# Binding an exposed strand on a Nocardia recombinase

An exposed β-strand offers a binder backbone hydrogen bonds, but nearly any other strand could supply those, so recognition also depends on the surrounding side chains. On this target, a recombinase family protein from Nocardia, they are a mixed set: tyrosine rings, small hydrophobic patches and charges of both signs. One binder surface has to accommodate them all.

The target sequence: MRRRPAAIGYLRRDVSGARQQWDEVLIRSLAQRFGYDLAKTVVFGAETDDVLHRLTTVAQRLGVDAVIVPAAAHFEGGIPEQLVQLCDVITVAPEYTYARPLQPPLADGA

The starting minibinder, 91 residues long: MKKILKKLDKLLKEAGISKKTRKKVKKKAKKAVKELKKIPLKSKGNEPSIALGIHNGNWRALIMRIGEDEWQLRFRDFNDPSKDRQVIVKD

A model of the two together, with the target as the first chain:
């Protein structure tokens, strides 16, 4: 039987500001349009340490195919390569996919 | 443009996607190519590549501009990883 691909949302409340509820709606709307099963949206504040590690842990534990964010600004330093290695990262505005690399058939050294 | 869409059609046909669905995907793909041409090409580095996705249930196609005249097309079936494939197109 078919299953839907899984996703989580992510945002920083200090980046969204007054738009946080709207940003959560946009994440859910994109997940619906793209056919993802959105498990939850993880919200961190400015006081949260080690955001990337915590987000990556949640994404890995849930086995998601994508993390959906309102914009790249929610990541310090842009879209993190280490997260993209685990799953796609999808921004809402602009609507871009930062695609997880495929394992090439000739990558035998690992 | 025609070369990219022809290769996409072949990729989807090999994945078993119906003609009706392939027509819809190619229409969206044409729009995606136009949008990607507006984005400056990235320099060398560790930055993740930008793609535009066309999602249809449990599978999706990605379109990625990797050079001035060079494109990568990817297909993923989330229920059957053996169907994952990609092709590079020089236009």
């Amino acid at each position: 039987m078919r299953r839907r691909p899984a996703a989580i949302g992510y945002l920083r409340r200090d980046v969204s500001g007054a738009r946080q509820q709207w940003d959560e709606v946009l994440i859910r709307s994109l997940a619906q349009r793209f056919g993802y099963d959105l498990a939850k949206t993880v919200v961190f504040g400015a006081e949260t340490d080690d955001v990337l590690h915590r987000l990556t842990t949640v994404a890995q534990r849930l086995g998601v195919d994508a993390v959906i964010v309102p914009a790249a600004a929610h990541f310090e330093g842009g879209i993190p390569e280490q997260l993209v290695q685990l799953c796609d990262v999808i921004t809402v505005a602009p609507e871009y996919t930062y695609a997880r690399p495929l394992q090439p058939p000739l990558a035998d050294g690992a | 443009m025609k070369k990219i869409l022809k290769k996409l059609d072949k990729l989807l046909k090999e994945a078993g996607i119906s003609k009706k669905t392939r027509k819809k995907v190619k229409k969206k793909a044409k729009k995606a190519v136009k949008e990607l041409k507006k984005i400056p090409l990235k320099s060398k580095g560790n930055e993740p590549s930008i793609a535009l996705g066309i999602h249809n249930g449990n599978w999706r196609a990605l379109i990625m501009r990797i050079g001035e005249d060079e494109w990568q097309l990817r297909f993923r079936d989330f229920n059957d990883p053996s169907k994952d494939r990609q092709v590079i197109v020089k236009d």

All structures and mutational effects here are computed predictions, not measurements. Each mutant is compared with its parent, the best design up to that point. Target residues are labelled as such, and all others belong to the binder.

## The paired strand and the sheet beside it

Ser49Ala is predicted to be tolerated, ranking about level with the parent. The loop serine only grazes target Thr97, Tyr98 and Ala99, whereas the alanine makes a backbone hydrogen bond with target Ala99. Contacts elsewhere lapse, including that of Phe78 with target Asp65, which may offset the gain. Serine stays.

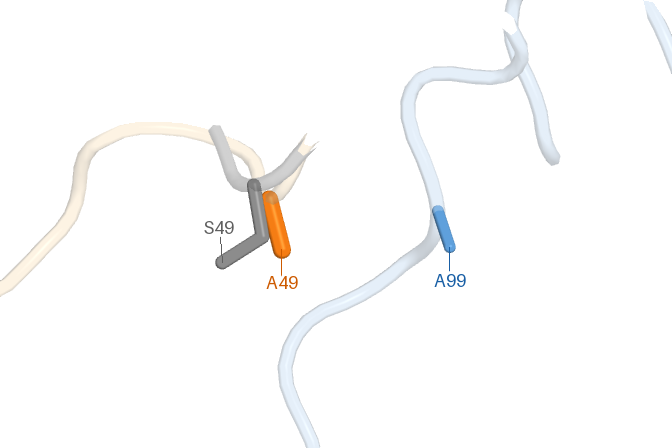
Ser49Ala beside target Ala99, with the old side chain in gray, the new one in orange and the target in blue. Only one of the repeated predictions is pictured each time, with dashes for its possible hydrogen bonds; a bond that most other predictions lack is treated as absent in the text.

Leu62Pro + Met64Tyr is predicted to be severely damaging and is dropped. Both positions lie on the second strand, where Leu62 rests against target Thr97 and Met64 has no lasting target contact. The mutant cannot be placed reliably on the target. Proline, which lacks a backbone NH, may disrupt the sheet, though its effect cannot be separated from the tyrosine's.

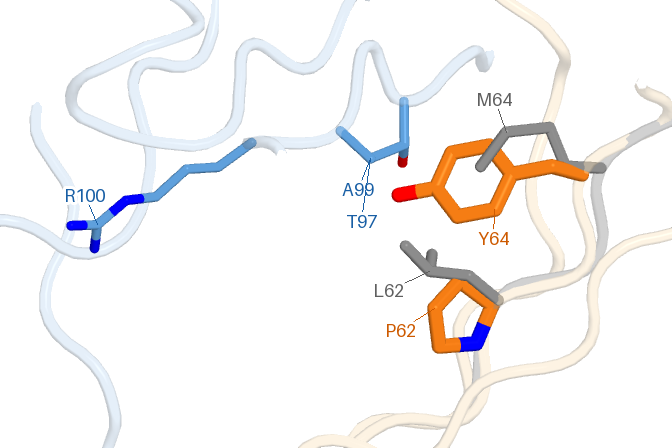
Leu62Pro + Met64Tyr laid onto the parent's pose, with target Thr97, Ala99 and Arg100.

Arg76His leaves predicted affinity about the same and is not kept. This third-strand arginine forms a salt bridge with target Asp65 but also sits near the positive target Arg100. Histidine engages neither, so losing an attraction and a repulsion together may balance out.

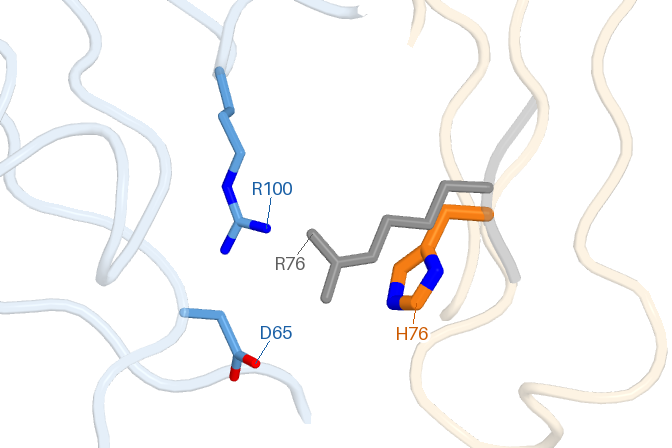
Arg76His with target Asp65 and Arg100.

Ile50Asp ranks far lower and is discarded. The loop isoleucine nestles against target Tyr96 and Tyr98, and with aspartate the model finds no dependable binding arrangement. A carboxylate probably pays heavily to shed its water beside these rings, while offering them little nonpolar surface.

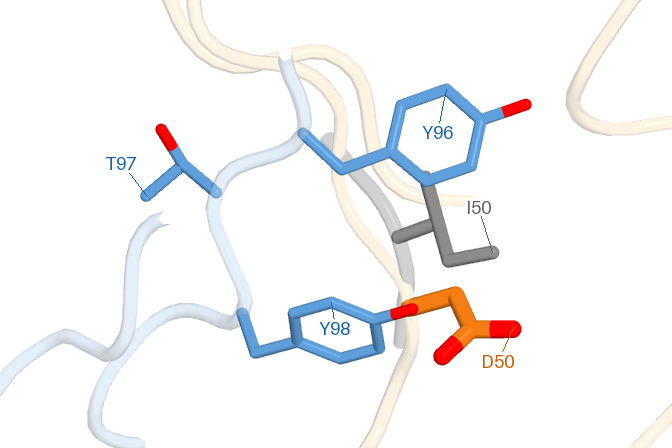
Ile50Asp with target Tyr96, Thr97 and Tyr98.

Phe78Lys + Gln86Met is predicted to weaken binding, so the parent stands. Phe78, in a loop, lies against target Pro5 and Asp65. Lysine keeps the proline contact, loses the aspartate and hydrogen-bonds to the backbone of target Phe34. On the fourth strand, methionine touches target Leu102 as glutamine does. Either mutation could be responsible.

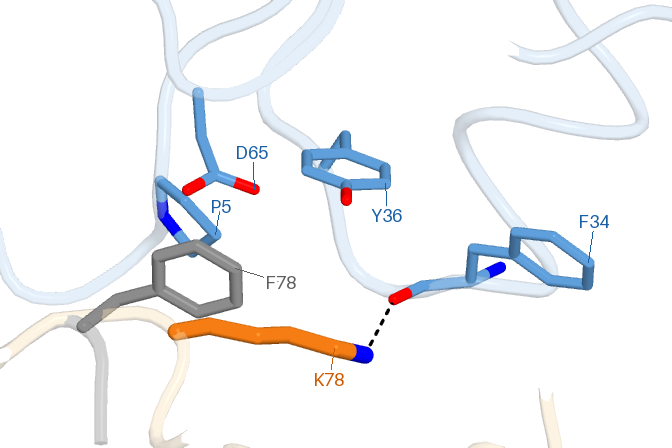
Phe78Lys with target Pro5, Phe34, Tyr36 and Asp65.

## Around the target's tyrosines

Ala51Val ranks lower and is set aside. Ala51, on the first strand, pairs backbone to backbone with target Thr97. Valine keeps that bond and adds packing against the threonine, but the binder shifts: Leu62 leaves target Thr97, and Arg60 loses its salt bridge with target Asp88. The branched side chain may be too bulky for the original fit.

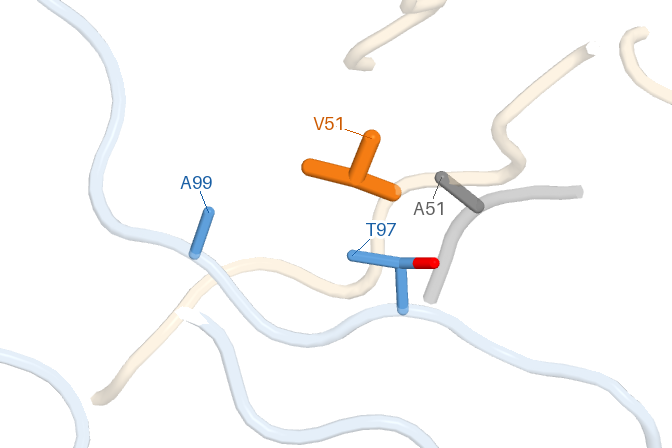
Ala51Val with target Thr97 and Ala99.

With Ile39Trp, predicted affinity is lower, and isoleucine remains. The loop isoleucine contacts target Tyr96, while the larger indole reaches target Ile79 and Tyr98 instead. Again the binder moves and Leu62 parts from target Thr97, suggesting that the ring finds room at the expense of existing packing.

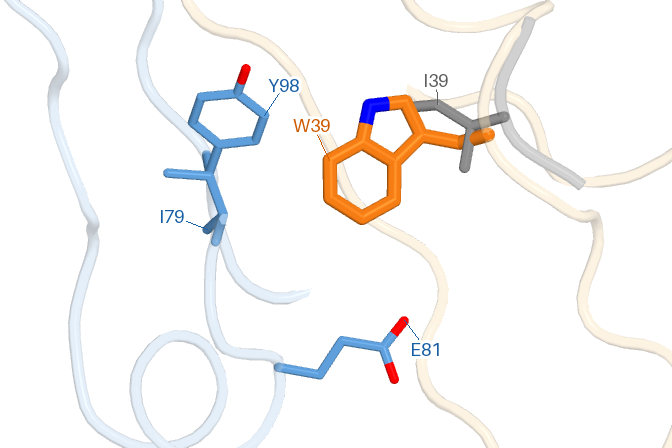
Ile39Trp with target Ile79, Glu81 and Tyr98, the parent binder laid onto the new pose.

Ser49Pro + Leu52Ile is predicted to be advantageous and becomes the parent. Proline, like serine, only skims target residues 97 to 99. On the first strand, Ile52 settles against target Tyr96, which leucine hardly reaches, and Glu35 in the second helix gains a hydrogen bond to the same tyrosine. Proline may stiffen the loop, and isoleucine generally suits strands, but neither can be credited alone.

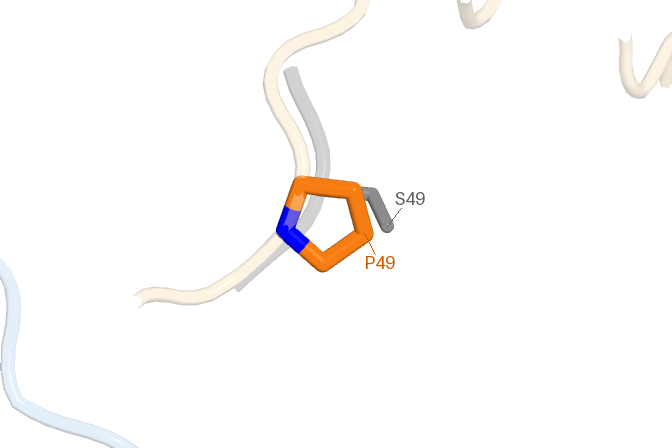
Ser49Pro, with no target residue near enough to be drawn.

## The third strand and the target's tail

Arg74Glu is predicted to strengthen binding and is carried forward. The third-strand arginine hydrogen-bonds to the backbone of target Arg100 and leans on target Leu102. Glutamate keeps only the leucine contact, but its neighbours gain: Arg76 forms a salt bridge with target Asp88, Leu62 meets target Ala99, and Asp84 meets target Leu102. A negative charge plausibly eases the crowding of positive ones here and helps position Arg76.

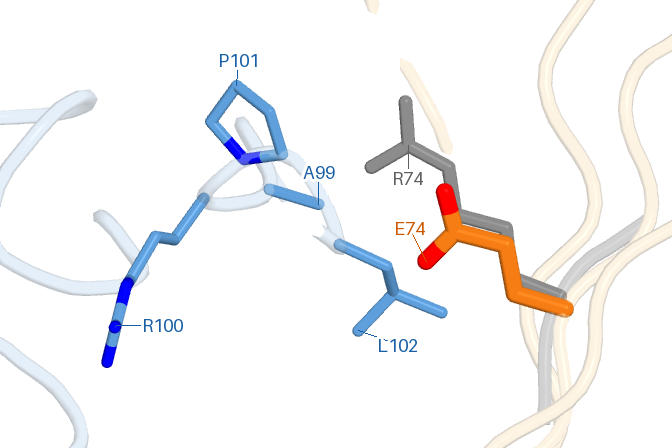
Arg74Glu with target Ala99, Arg100, Pro101 and Leu102.

Phe78Lys, now on its own, ranks lower than the new parent and is rejected. Lysine again stays on target Pro5 and trades target Asp65 for the backbone of target Phe34, while the bridge from Arg76 to target Asp88 disappears. The new hydrogen bond seems a poor substitute for the ring's broad surface.

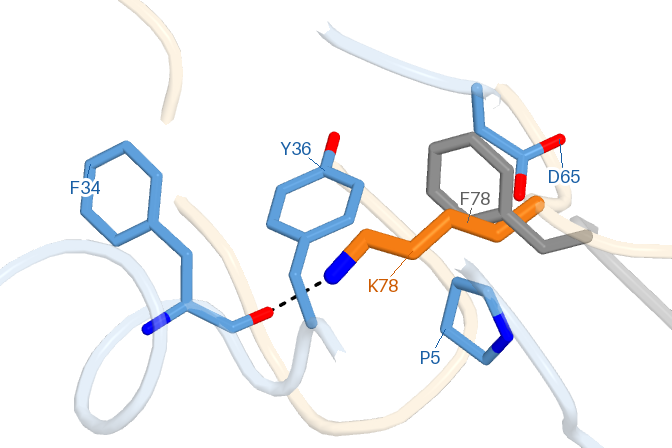
The single mutation Phe78Lys with target Pro5, Phe34, Tyr36 and Asp65.

Glu74Asn is predicted to weaken binding greatly, so glutamate stays. Asparagine still touches target Leu102, yet Arg76 no longer pairs with target Asp88. A shorter, neutral side chain apparently cannot support that arrangement, even though it is polar.

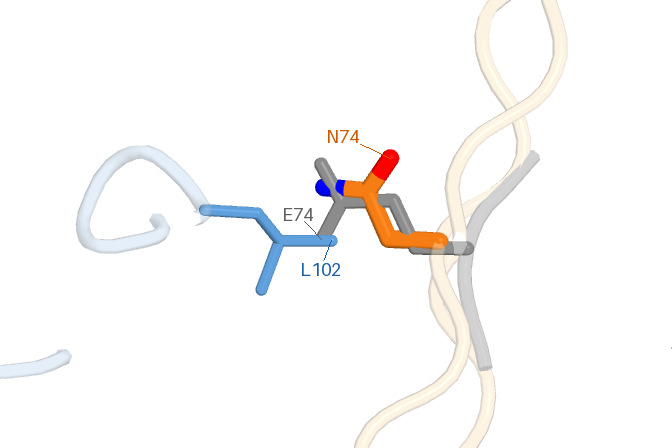
Glu74Asn with target Leu102.

## The loops and the face of the sheet

Glu47Arg is predicted to be tolerated, with no real change in rank, and is not adopted. Neither side chain holds a contact with the target from this loop, which probably explains why reversing the charge matters so little.

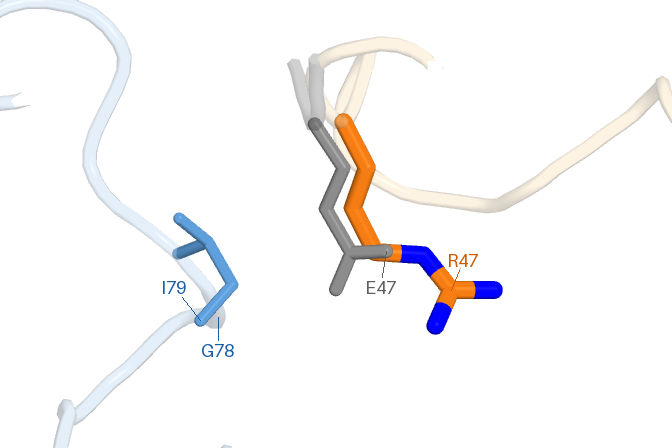
Glu47Arg with target Gly78 and Ile79.

Ile52Arg + Asn79Trp has lower predicted affinity and goes no further. In this parent Ile52 only brushes target Glu95 and Tyr96. Arginine forms a salt bridge with the former, hydrogen-bonds to its backbone and packs against the latter. At loop position 79, tryptophan keeps asparagine's packing and backbone hydrogen bond with target Arg3 and also reaches target Arg2. These richer contacts do not explain the decline.

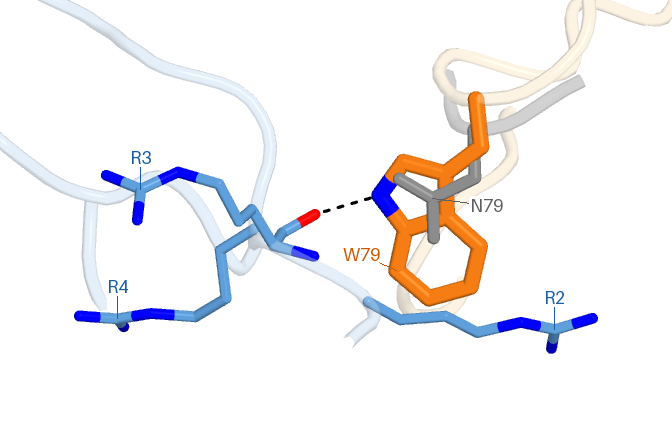
Asn79Trp with target Arg2, Arg3 and Arg4.

Ala51Met + His55Lys, both on the first strand, ranks far below the parent and is dropped. Methionine preserves the backbone pairing with target Thr97 and extends to target Ala99. Lysine, like histidine, lies against target Phe34 and Tyr36, and adds a hydrogen bond to the phenylalanine's backbone. Arg76, however, loses target Asp88. Bulk at 51, charge at 55 or both could be the cause.

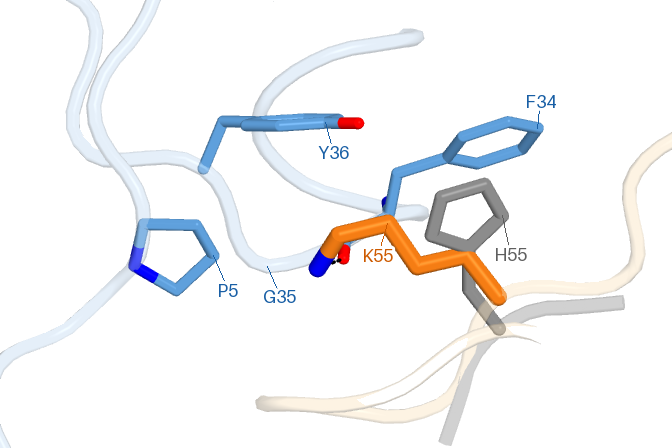
His55Lys with target Pro5, Phe34, Gly35 and Tyr36.

Glu74Phe is predicted to be highly damaging and is not kept. The ring contacts target Leu102 as glutamate does, but Arg76 loses target Asp88, Leu62 loses target Ala99, and Asp84 loses target Leu102. Taken with arginine and asparagine, this suggests that negative charge matters more here than a hydrophobic match for the leucine.

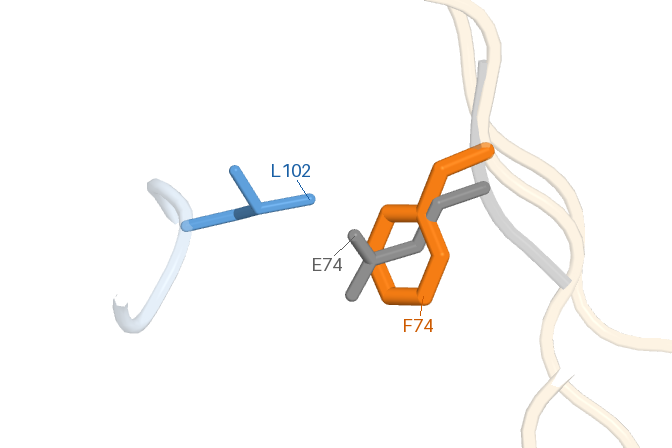
Glu74Phe with target Leu102.

For Pro49Tyr + Ala51Thr, predicted affinity is far lower, and the parent is retained. Tyrosine reaches target Pro101, where proline makes only glancing contact with the target strand. Threonine keeps the pairing with target Thr97 and adds a hydrogen bond to its backbone. Meanwhile Pro48 loses target Ile79, Leu62 loses target Ala99, and Arg76 loses target Asp88. Crowding at 51 would fit the valine and methionine mutants, though tyrosine may contribute.

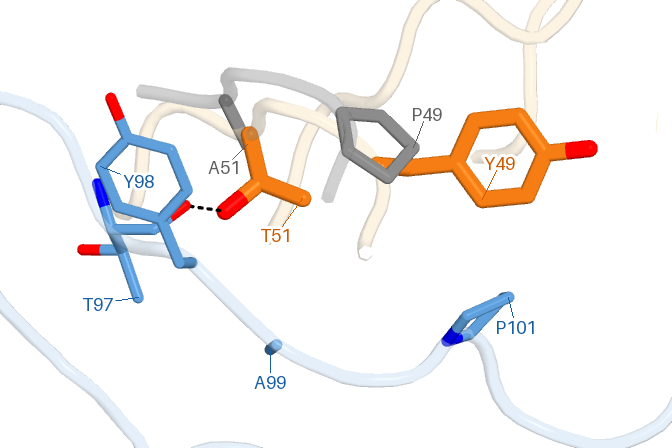
Pro49Tyr + Ala51Thr with target Thr97, Tyr98, Ala99 and Pro101.

Asn46Lys ranks about the same, leaving the parent unchanged. The loop asparagine is at the very edge of contact with target Glu81, and lysine forms no stable interaction despite its complementary charge.

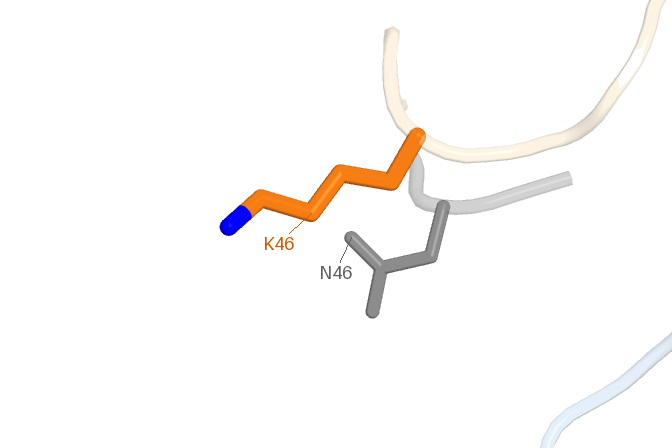
Asn46Lys, with no target residue near enough to be drawn.

## The interface as a whole

The best design carries Ser49Pro + Leu52Ile + Arg74Glu. It ranks far higher than the start, and its interface is modelled with confidence.

Its sequence: MKKILKKLDKLLKEAGISKKTRKKVKKKAKKAVKELKKIPLKSKGNEPPIAIGIHNGNWRALIMRIGEDEWQLEFRDFNDPSKDRQVIVKD

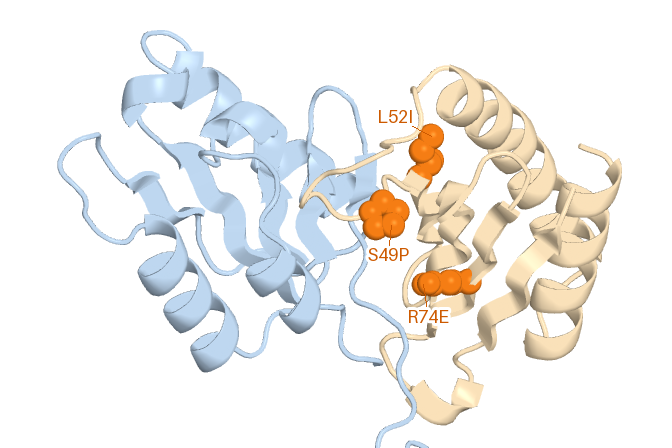
The final complex, with the target in pale blue, the binder in pale orange and the side chains of Ser49Pro, Leu52Ile and Arg74Glu as orange spheres.

The predictions favor a binder that pairs with the backbone of target Thr97 through a small residue, Ala51, and surrounds that pairing with moderately sized nonpolar side chains. Ile50 covers target Tyr96 and Tyr98, flanked by Ile39 and Pro48, while Leu62 covers target Thr97 and Ala99. Pro49 and Ile52 are favored as a pair.

Farther along the sheet, they favor an aromatic ring at 78 against target Pro5, and glutamate at 74, which accompanies Arg76 joining Arg60 at target Asp88. His55 rests on target Phe34 and Tyr36, and Asn79 on target Arg3, though neither is varied alone. Positions 46 and 47 appear permissive.

The predictions argue against aspartate at 50, extra bulk at 39 or 51, lysine at 78, a neutral or positive residue at 74, and probably proline within the second strand. Added contacts are no guarantee of higher predicted affinity, especially when they displace the packing and salt bridges already there.